A phenylalanine exposed on a helix, with acidic residues nearby, was the most distinctive feature of the site on this target, a DUF1844 domain-containing protein from unclassified Candidatus Latescibacteria. The binder was a helical miniprotein of 77 residues. All structures and effects on binding described here were computed, not measured, and may be mistaken.

Target sequence: MADKTKNNSSAEQNQALFVQLVTMLYSAAMQQMGKLVNPLTNKIEKNLEHAKLSIDMLSMVEEKTRGNLSDEEARFLADSLFQLRMNYVDEAKKTAEGEKEAPKEEKKAEK

Starting binder sequence: SEARRMRRQRMFFRILAVYNQAVQNGLDEDLVDETLELIEELLSEDEDEDDEFVRGMRRMLRYIARFLRRFRRRRRQ

Predicted complex (target, then binder):
């Protein structure tokens, strides 16, 4: 059906859904990096492997939407990914530093 | 300051929930207005806590507010 008399409304709805998708993955990644509590459990549930997966999913969205985003949408997505990647690097550094200070439990398994 | 952090996190999740409701209801004007009011309330807080996450979250909310204000402006015209 070529009747898109509601195109402005549909396009605006799709923009809103895009924003919703980005914020959902952003929030999930931040929870998984320990920057937000999990609202269902009200606990910090840090999991850097899941955080990386959430970031990878948003990176995939950026790749698959290339050429199809408005300038504002592209900037919003790129800014969100930048913030997530910077926080991920910082949290990964904290984990590596903690491993240097941690007991040699992993090294006991070396025997 | 932990109490302030927890209030900020609850407000952030509330903003996302109201925004999601607005999207589900065709960007209902009342829900868009409520989302904007909550964002503006959060952004009016002092930035006396120098937390990189908080700054990033505020930047994200500013983009959402700009989008919603442009949407509201177009609909009212």
């Amino acid at each position: 059906m070529a009747d898109k008399t509601k195109n402005n409304s549909s396009a605006e709805q799709n923009q809103a859904l895009f924003v919703q998708l980005v914020t959902m993955l952003y929030s999930a990644a931040m929870q998984q990096m320990g920057k937000l509590v999990n609202p269902l459990t009200n606990k910090i549930e840090k999991n850097l492997e899941h955080a990386k997966l959430s970031i990878d999913m948003l990176s995939m969205v950026e790749e698959k939407t290339r050429g199809n985003l408005s300038d504002e949408e592209a900037r919003f997505l790129a800014d969100s990914l930048f913030q997530l990647r910077m926080n991920y690097v910082d949290e990964a550094k904290k984990t590596a530093e903690g491993e240097k200070e941690a007991p040699k439990e992993e090294k006991k398994a070396e025997k | 300051s932990e109490a302030r952090r927890m209030r900020r996190q609850r407000m952030f999740f509330r903003i996302l929930a109201v925004y999601n409701q607005a999207v589900q209801n065709g960007l209902d004007e009342d829900l868009v207005d409520e989302t904007l009011e909550l964002i503006e309330e959060l952004l009016s807080e002092d930035e006396d806590e120098d937390d990189e996450f908080v700054r990033g979250m505020r930047r994200m909310l500013r983009y959402i507010a700009r989008f919603l204000r442009r949407f509201r402006r177009r609909r009212r015209q």

In the starting model, the binder's first helix ran from the target loop around Leu36 to the helix bearing Ala16, Val19 and Gln20. The binder's third helix covered the phenylalanine, Phe76, and formed salt bridges with target Glu12 and Glu72. Each mutant was built on the current lead, the best design up to that point, and compared with it.

## Mutant 1: position 9

The substitution p.Gln9Arg was predicted to destabilize the complex. In the binder's first helix, Gln9 had packed on target Leu36 and hydrogen-bonded to the backbone of Val37. Arginine kept the packing but bonded to the backbone of Lys35 instead. The shorter, neutral amide may have suited this loop better, and contacts gained elsewhere did not compensate.

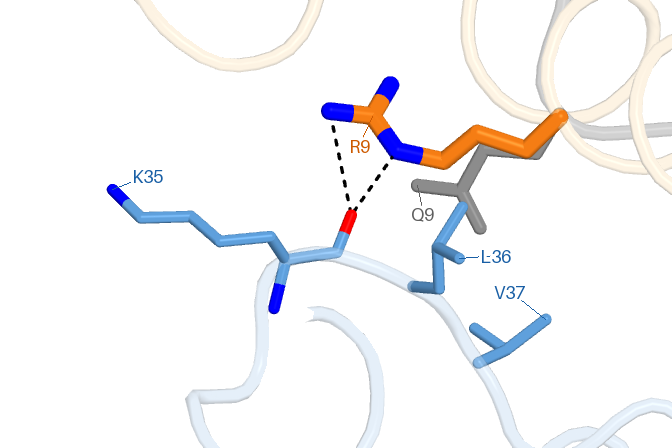
The site of p.Gln9Arg, with the old side chain in gray, the new one in orange, and target Lys35, Leu36 and Val37 in blue. Dashes in these pictures mark polar contacts in a single prediction; the description keeps to bonds found in a majority of the models.

## Mutant 2: position 64

The calculation strongly disfavored p.Ile64Glu. Both isoleucine and glutamate packed against target Val19 from the binder's third helix, so the contact survived while its chemistry changed. A carboxylate pressed against a valine gives up water without gaining a polar partner, which probably accounted for the penalty.

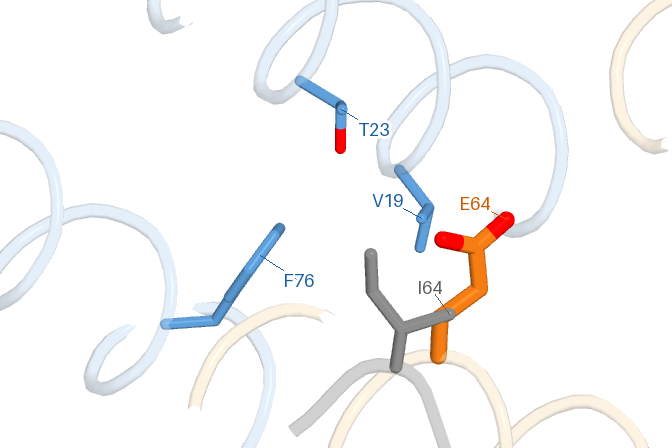
The substitution p.Ile64Glu, shown with target Val19, Thr23 and Phe76.

## Mutant 3: position 20

The substitution p.Asn20Gly was predicted to be tolerated, with no appreciable change. Binder Asn20, in the first helix, had packed on and hydrogen-bonded to target Gln20, which glycine scarcely reached. The amide pairing apparently contributed little, perhaps because water could serve either partner equally well. The starting design remained the current lead.

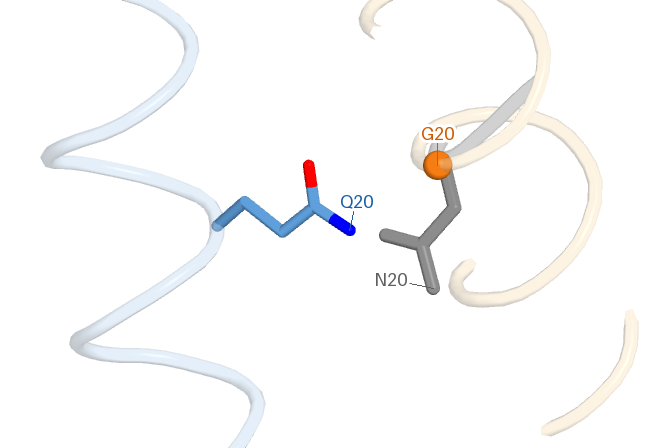
The substitution p.Asn20Gly beside target Gln20.

## Mutant 4: positions 19, 53 and 70

Together, p.Tyr19Met, p.Phe53Leu and p.Arg70Lys were expected to hurt binding. Binder Tyr19 had packed on target Ala16, Val19 and Gln20 and hydrogen-bonded to the Ala16 backbone, whereas methionine kept only the Val19 contact. Binder Ile64 also lost its contact with Val19. In the third helix, Leu53 still met target Met30, Lys35 and Leu36, and Lys70 preserved the salt bridge to Glu72. Loss of the tyrosine was thus a plausible cause, though not an isolated one.

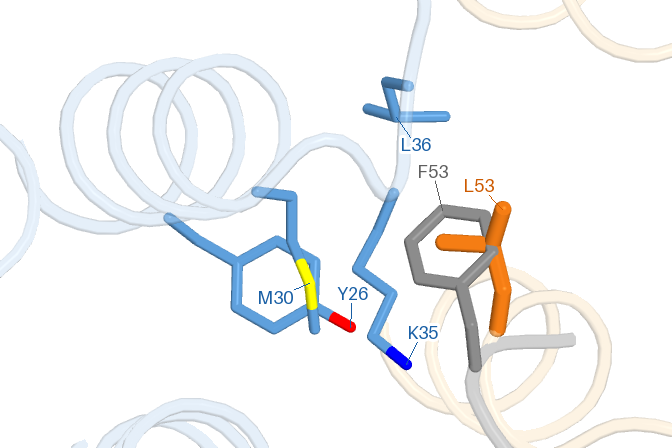
The substitution p.Phe53Leu among target Tyr26, Met30, Lys35 and Leu36.

## Mutant 5: positions 27, 63 and 64

The combination of p.Leu27Tyr, p.Tyr63His and p.Ile64Val was predicted to be severely damaging. In the current lead, the binder's loop residue Leu27 rested on target Ala16, Tyr63 on Phe76, and Ile64 on Val19. The mutant could not be placed reliably on the target, so its contacts offered no explanation. Three hydrophobic contacts had been altered at once, and any of them might have mattered.

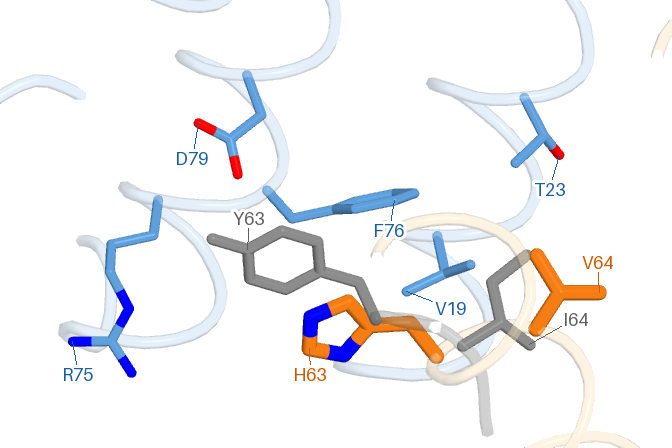
The substitutions p.Tyr63His and p.Ile64Val, with target Val19, Thr23, Arg75, Phe76 and Asp79.

## Mutant 6: position 53

The substitution p.Phe53Val was predicted to stabilize the complex. Binder Phe53 had packed on target Met30, Lys35 and Leu36. Valine kept Met30 and Lys35 but gave up Leu36, while binder Arg59 came to rest against target Asp79. The contacts alone did not explain the gain, but a compact hydrophobic side chain may have let the third helix settle more comfortably. This mutant became the current lead.

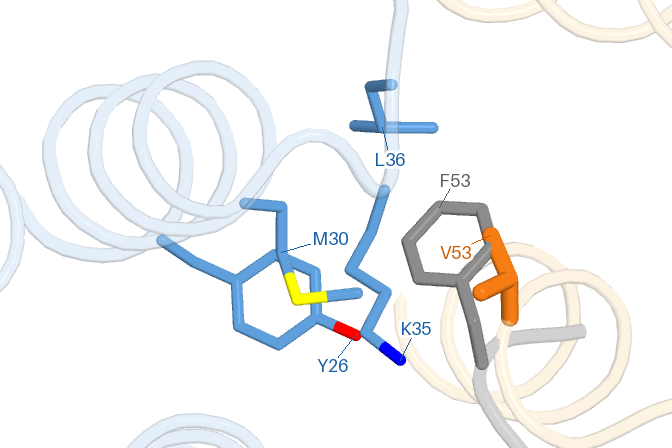
The substitution p.Phe53Val, shown with target Tyr26, Met30, Lys35 and Leu36.

## Mutant 7: position 10

The charge reversal p.Arg10Glu was disfavored by the calculation. Neither residue made a lasting contact with the target from this position in the first helix. However, the neighboring binder Gln9 lost a hydrogen bond to the target's Lys35 backbone that it had made in the current lead. The effect may have been indirect, acting through the local charge or the seating of the helix.

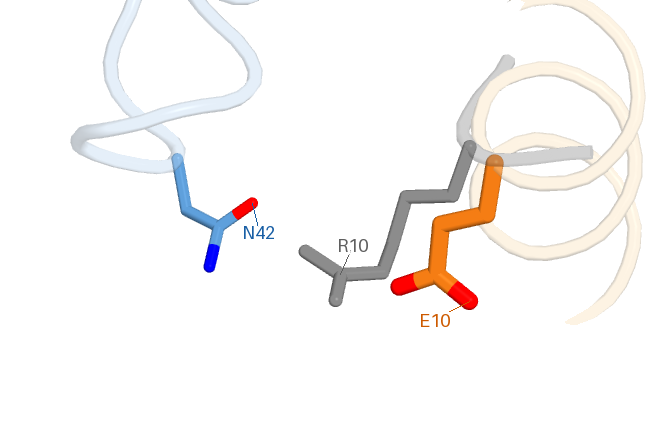
The substitution p.Arg10Glu, drawn with target Asn42.

## Mutant 8: position 60

The substitution p.Met60Val was predicted to be advantageous. From the middle of the third helix, valine packed on the same target residues as methionine had: Thr23, Tyr26 and Phe76. In addition, the backbone of binder Glu52 hydrogen-bonded to target Gln83, and binder Met57 reached Leu36. A short, branched side chain has less flexibility to lose on binding, and it may also have allowed a closer approach. The mutant, now carrying valine at both 53 and 60, became the current lead.

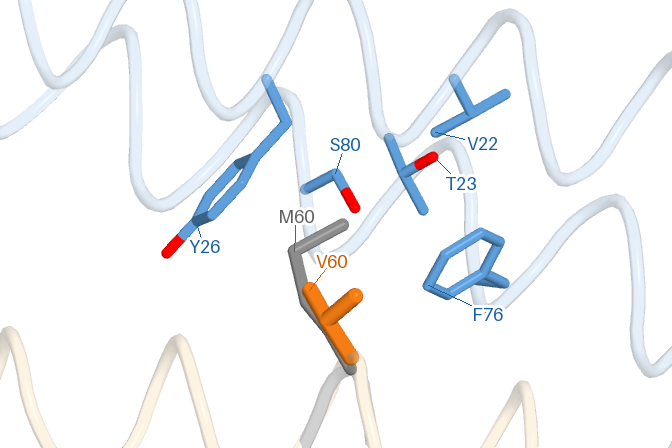
The substitution p.Met60Val among target Val22, Thr23, Tyr26, Phe76 and Ser80.

## Mutant 9: position 19

The single substitution p.Tyr19Gln was expected to hurt binding. The binder's tyrosine had lain against target Val19 and Gln20 while hydrogen-bonding to the Ala16 backbone. Glutamine lost that bond and only grazed Val19, Gln20 and Thr23. As with methionine in mutant 4, a flexible chain seemed a poor replacement for a ring that supplied both a broad packing surface and a well-placed hydroxyl.

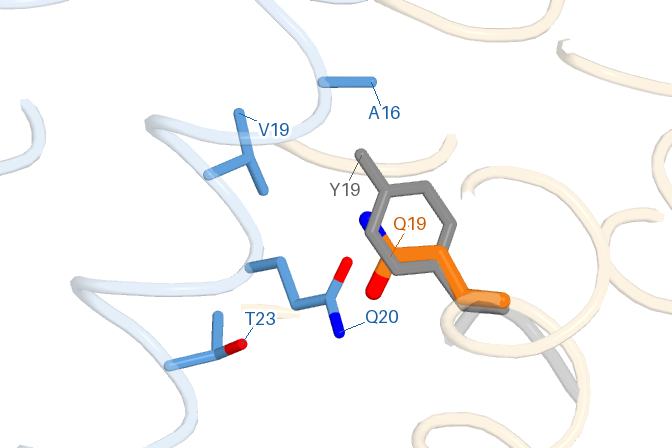
The substitution p.Tyr19Gln beside target Ala16, Val19, Gln20 and Thr23.

## Mutant 10: position 27

The calculation was essentially indifferent to p.Leu27Ile. Isoleucine packed on target Ala16 from the binder's loop, just as leucine had. The two isomers offer similar hydrophobic surface, and the small alanine apparently accommodated either shape. The current lead kept its leucine.

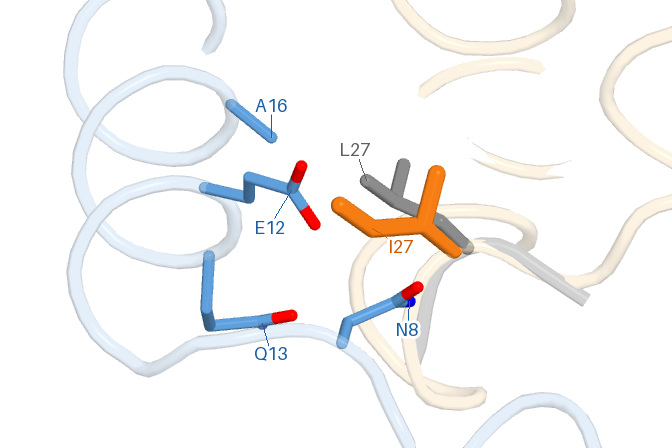
The substitution p.Leu27Ile, with target Asn8, Glu12, Gln13 and Ala16.

## Mutant 11: positions 12, 59 and 70

A mutant carrying p.Phe12Leu, p.Arg59Lys and p.Arg70Ile was predicted to destabilize the complex greatly. Binder Phe12 had packed on target Leu36, a contact that leucine did not sustain. Binder Arg59 had packed on Asp79 and Ser80 and hydrogen-bonded to Ser80 and Gln83, but lysine, lacking the broad guanidinium group, merely brushed Gln83. Ile70 could not form the salt bridge to target Glu72. With losses on both binder helices, no single substitution could be blamed.

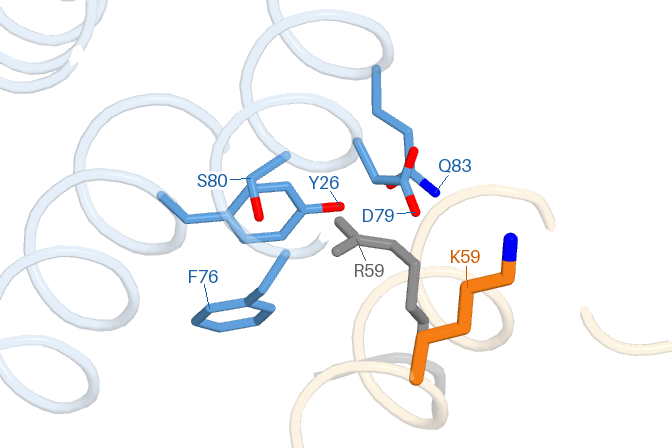
The substitution p.Arg59Lys, shown with target Tyr26, Phe76, Asp79, Ser80 and Gln83.

## Mutant 12: positions 56, 67 and 75

The substitutions p.Gly56Gln, p.Phe67Ser and p.Arg75His were together expected to hurt binding badly. Each added hydrogen bonding from the third helix: Gln56 to target Tyr26 and Asn87, Ser67 to Gln15, and His75 to Glu12. Yet the packing of binder Phe67 on target Gln15 and Ala16 disappeared, as did that of Val60 on Thr23. The new bonds apparently could not offset the lost packing, and glutamine may have crowded a space where glycine had fitted.

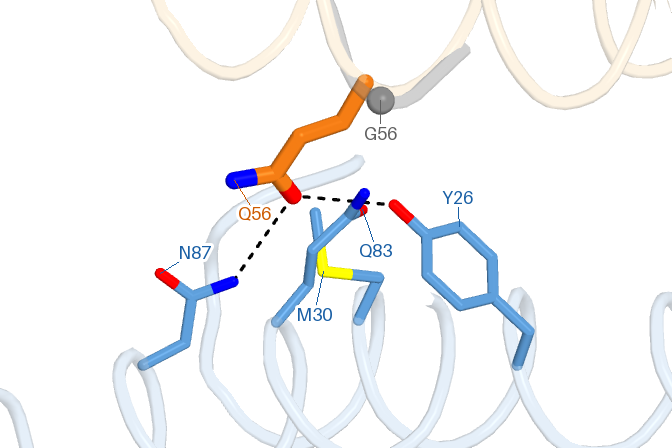
The substitution p.Gly56Gln among target Tyr26, Met30, Gln83 and Asn87.

## Mutant 13: positions 20, 53 and 63

The calculation disfavored the combination of p.Asn20Ser, p.Val53Glu and p.Tyr63Val. Binder Ser20 hydrogen-bonded to target Gln20, but Glu53 lost valine's packing on Met30 and hardly met Lys35. Binder Tyr63 had spanned target Val19, Glu72 and Phe76, whereas valine reached only Phe76, and Ile64 also slipped off Val19. Since position 20 had accepted glycine, the reduced packing along the third helix was the likelier cause.

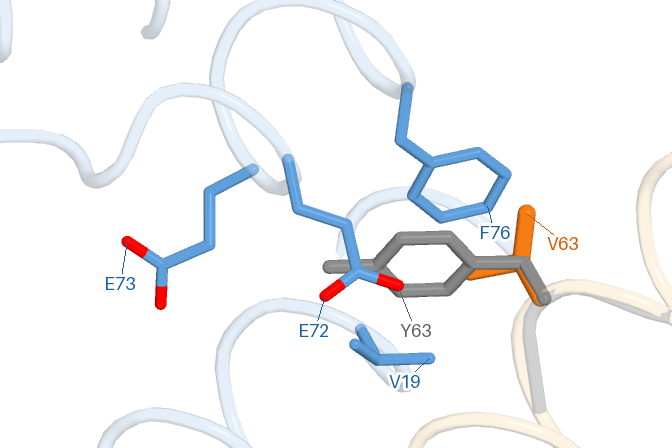
The substitution p.Tyr63Val, with target Val19, Glu72, Glu73 and Phe76.

## Mutant 14: positions 23, 63 and 64

Combining p.Val23Leu, p.Tyr63Gln and p.Ile64Val was predicted to be highly damaging. In the first helix, Leu23 kept valine's contacts with target Ala16 and Leu17 and added Gln20. Binder Gln63 hydrogen-bonded to Glu72 and still met Phe76, but no longer reached target Val19, which Val64 only skimmed. Uncovering Val19 may have been costly, although binder Phe12 also lost Leu36 and the effects could not be separated.

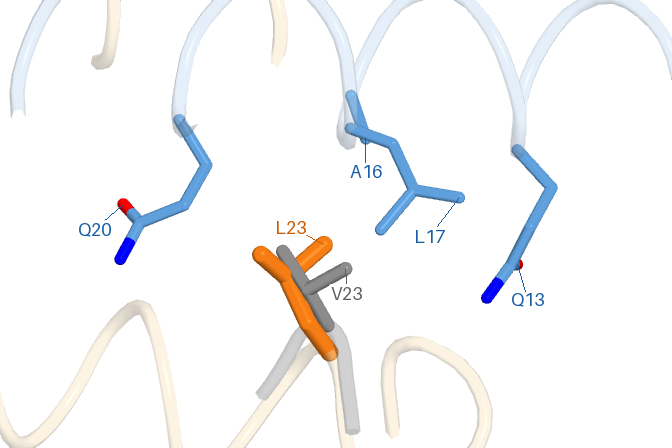
The substitution p.Val23Leu beside target Gln13, Ala16, Leu17 and Gln20.

## Mutant 15: position 59

The substitution p.Arg59Gly was predicted to destabilize the complex. Glycine retained none of the arginine's packing on target Asp79 and Ser80 or its hydrogen bonds to Ser80 and Gln83. The backbone bond from binder Glu52 to Gln83 also vanished. Arginine's reach and multiple hydrogen-bond donors seemed well suited to this polar patch, although glycine may also have loosened the binder's helix.

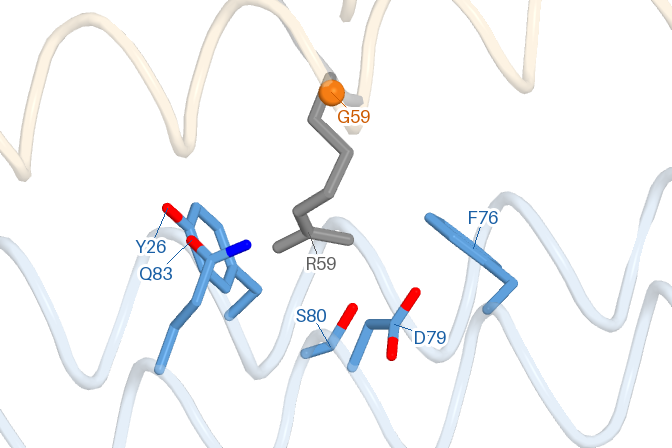
The substitution p.Arg59Gly, drawn with target Tyr26, Phe76, Asp79, Ser80 and Gln83.

## Mutant 16: positions 9, 27 and 53

The set p.Gln9Val, p.Leu27Ala and p.Val53Tyr was heavily disfavored by the calculation. No dependable arrangement of the complex emerged, so any explanation rested on the old contacts. Valine could not reproduce the side-chain hydrogen bonds from binder Gln9 to the target's Lys35 and Val37 backbone, and alanine offered less surface to target Ala16. Tyrosine also returned a large ring to the position beside target Met30 and Lys35.

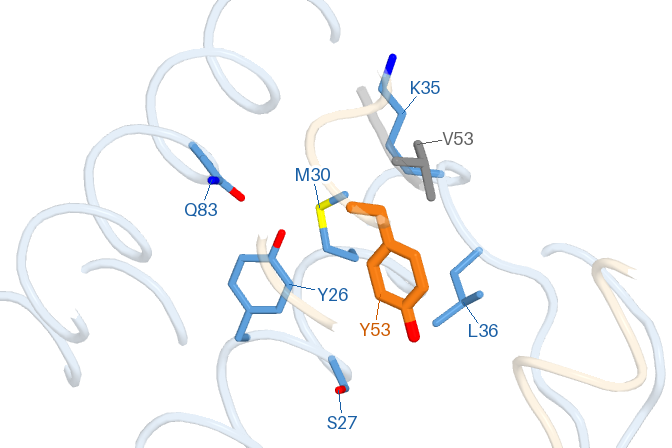
The substitution p.Val53Tyr among target Tyr26, Ser27, Met30, Lys35, Leu36 and Gln83.

## Mutant 17: position 70

The substitution p.Arg70Glu was predicted to be tolerated, leaving binding about the same. It replaced the salt bridge to target Glu72 with a pair of nearby negative charges, a change that would ordinarily carry a cost. The contacts did not account for the result, though water may have screened the charges. The current lead retained Arg70.

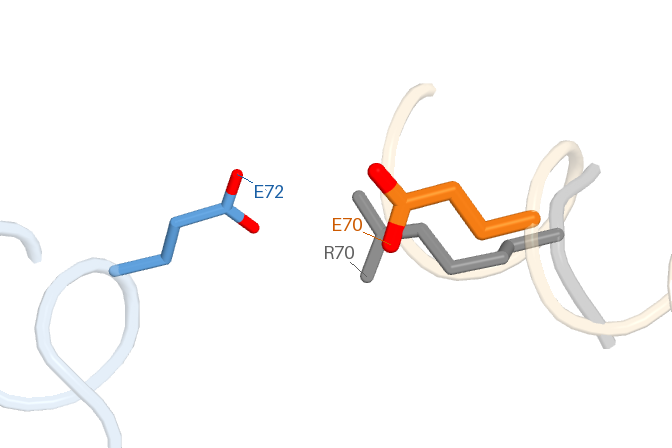
The substitution p.Arg70Glu beside target Glu72.

## Mutant 18: positions 13, 16 and 71

Together, p.Phe13Tyr, p.Leu16Ile and p.Phe71Tyr were expected to help binding. In the first helix, Tyr13 gave up phenylalanine's contacts with target Ser27 and Gln31, but kept Leu36 and Pro39 and gained a hydrogen bond to the Val37 backbone. Binder Ile16 packed on target Thr23, which leucine had only grazed. In the third helix, Tyr71 kept the contact with target Glu12 and added Asn8. These conservative substitutions may have refined the fit while preserving hydrophobic bulk, but none was tested alone. The mutant became the current lead.

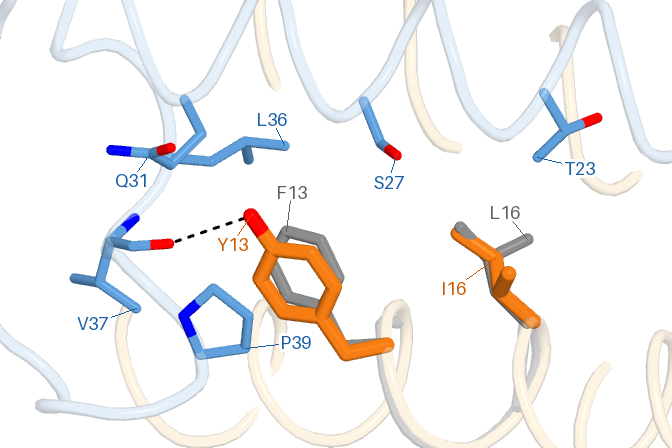
The substitutions p.Phe13Tyr and p.Leu16Ile, with target Thr23, Ser27, Gln31, Leu36, Val37 and Pro39.

## The final design

Mutant 18 was the best design overall, carrying p.Phe13Tyr, p.Leu16Ile, p.Phe53Val, p.Met60Val and p.Phe71Tyr. It was predicted to bind far better than the starting design, and its interface was modelled with confidence.

Final binder sequence: SEARRMRRQRMFYRIIAVYNQAVQNGLDEDLVDETLELIEELLSEDEDEDDEVVRGMRRVLRYIARFLRRYRRRRRQ

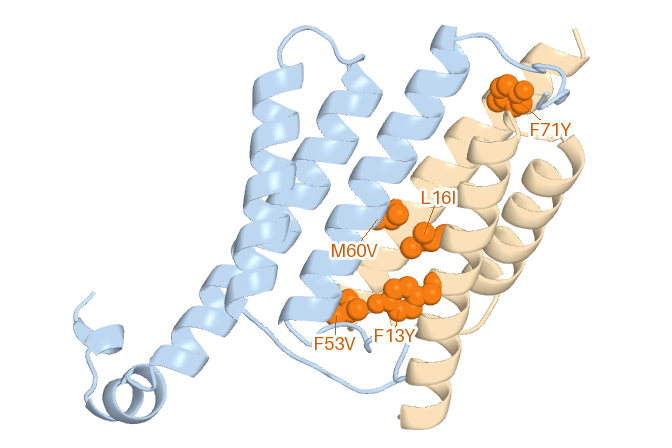
The whole final complex, with the target in pale blue, the binder in pale orange, and the side chains that differ from the start as orange spheres.

## What the predictions favored

The calculations favored hydrophobic cover over the target's helices, with side chains sized to the space. Valine was preferred to methionine at binder position 60, against target Thr23, Tyr26 and Phe76, and to phenylalanine at 53, against Met30 and Lys35. Around target Ala16 and Val19, the predictions supported tyrosine at binder position 19, a nonpolar residue such as isoleucine at 64, and leucine or isoleucine at 27. The rings of binder Phe12, Tyr63 and Phe67 also appeared worth keeping, though they were changed only in combinations.

The favored polar groups were binder Gln9, bonded to the backbone of the target loop, and Arg59, bonded to target Ser80 and Gln83. Binder Tyr13, Ile16 and Tyr71 were favored as a set, while positions 20 and 70 appeared permissive. The predictions argued against placing a carboxylate on target Val19, putting arginine at binder position 9 or glutamate at 10, and trading aromatic packing for additional hydrogen bonds.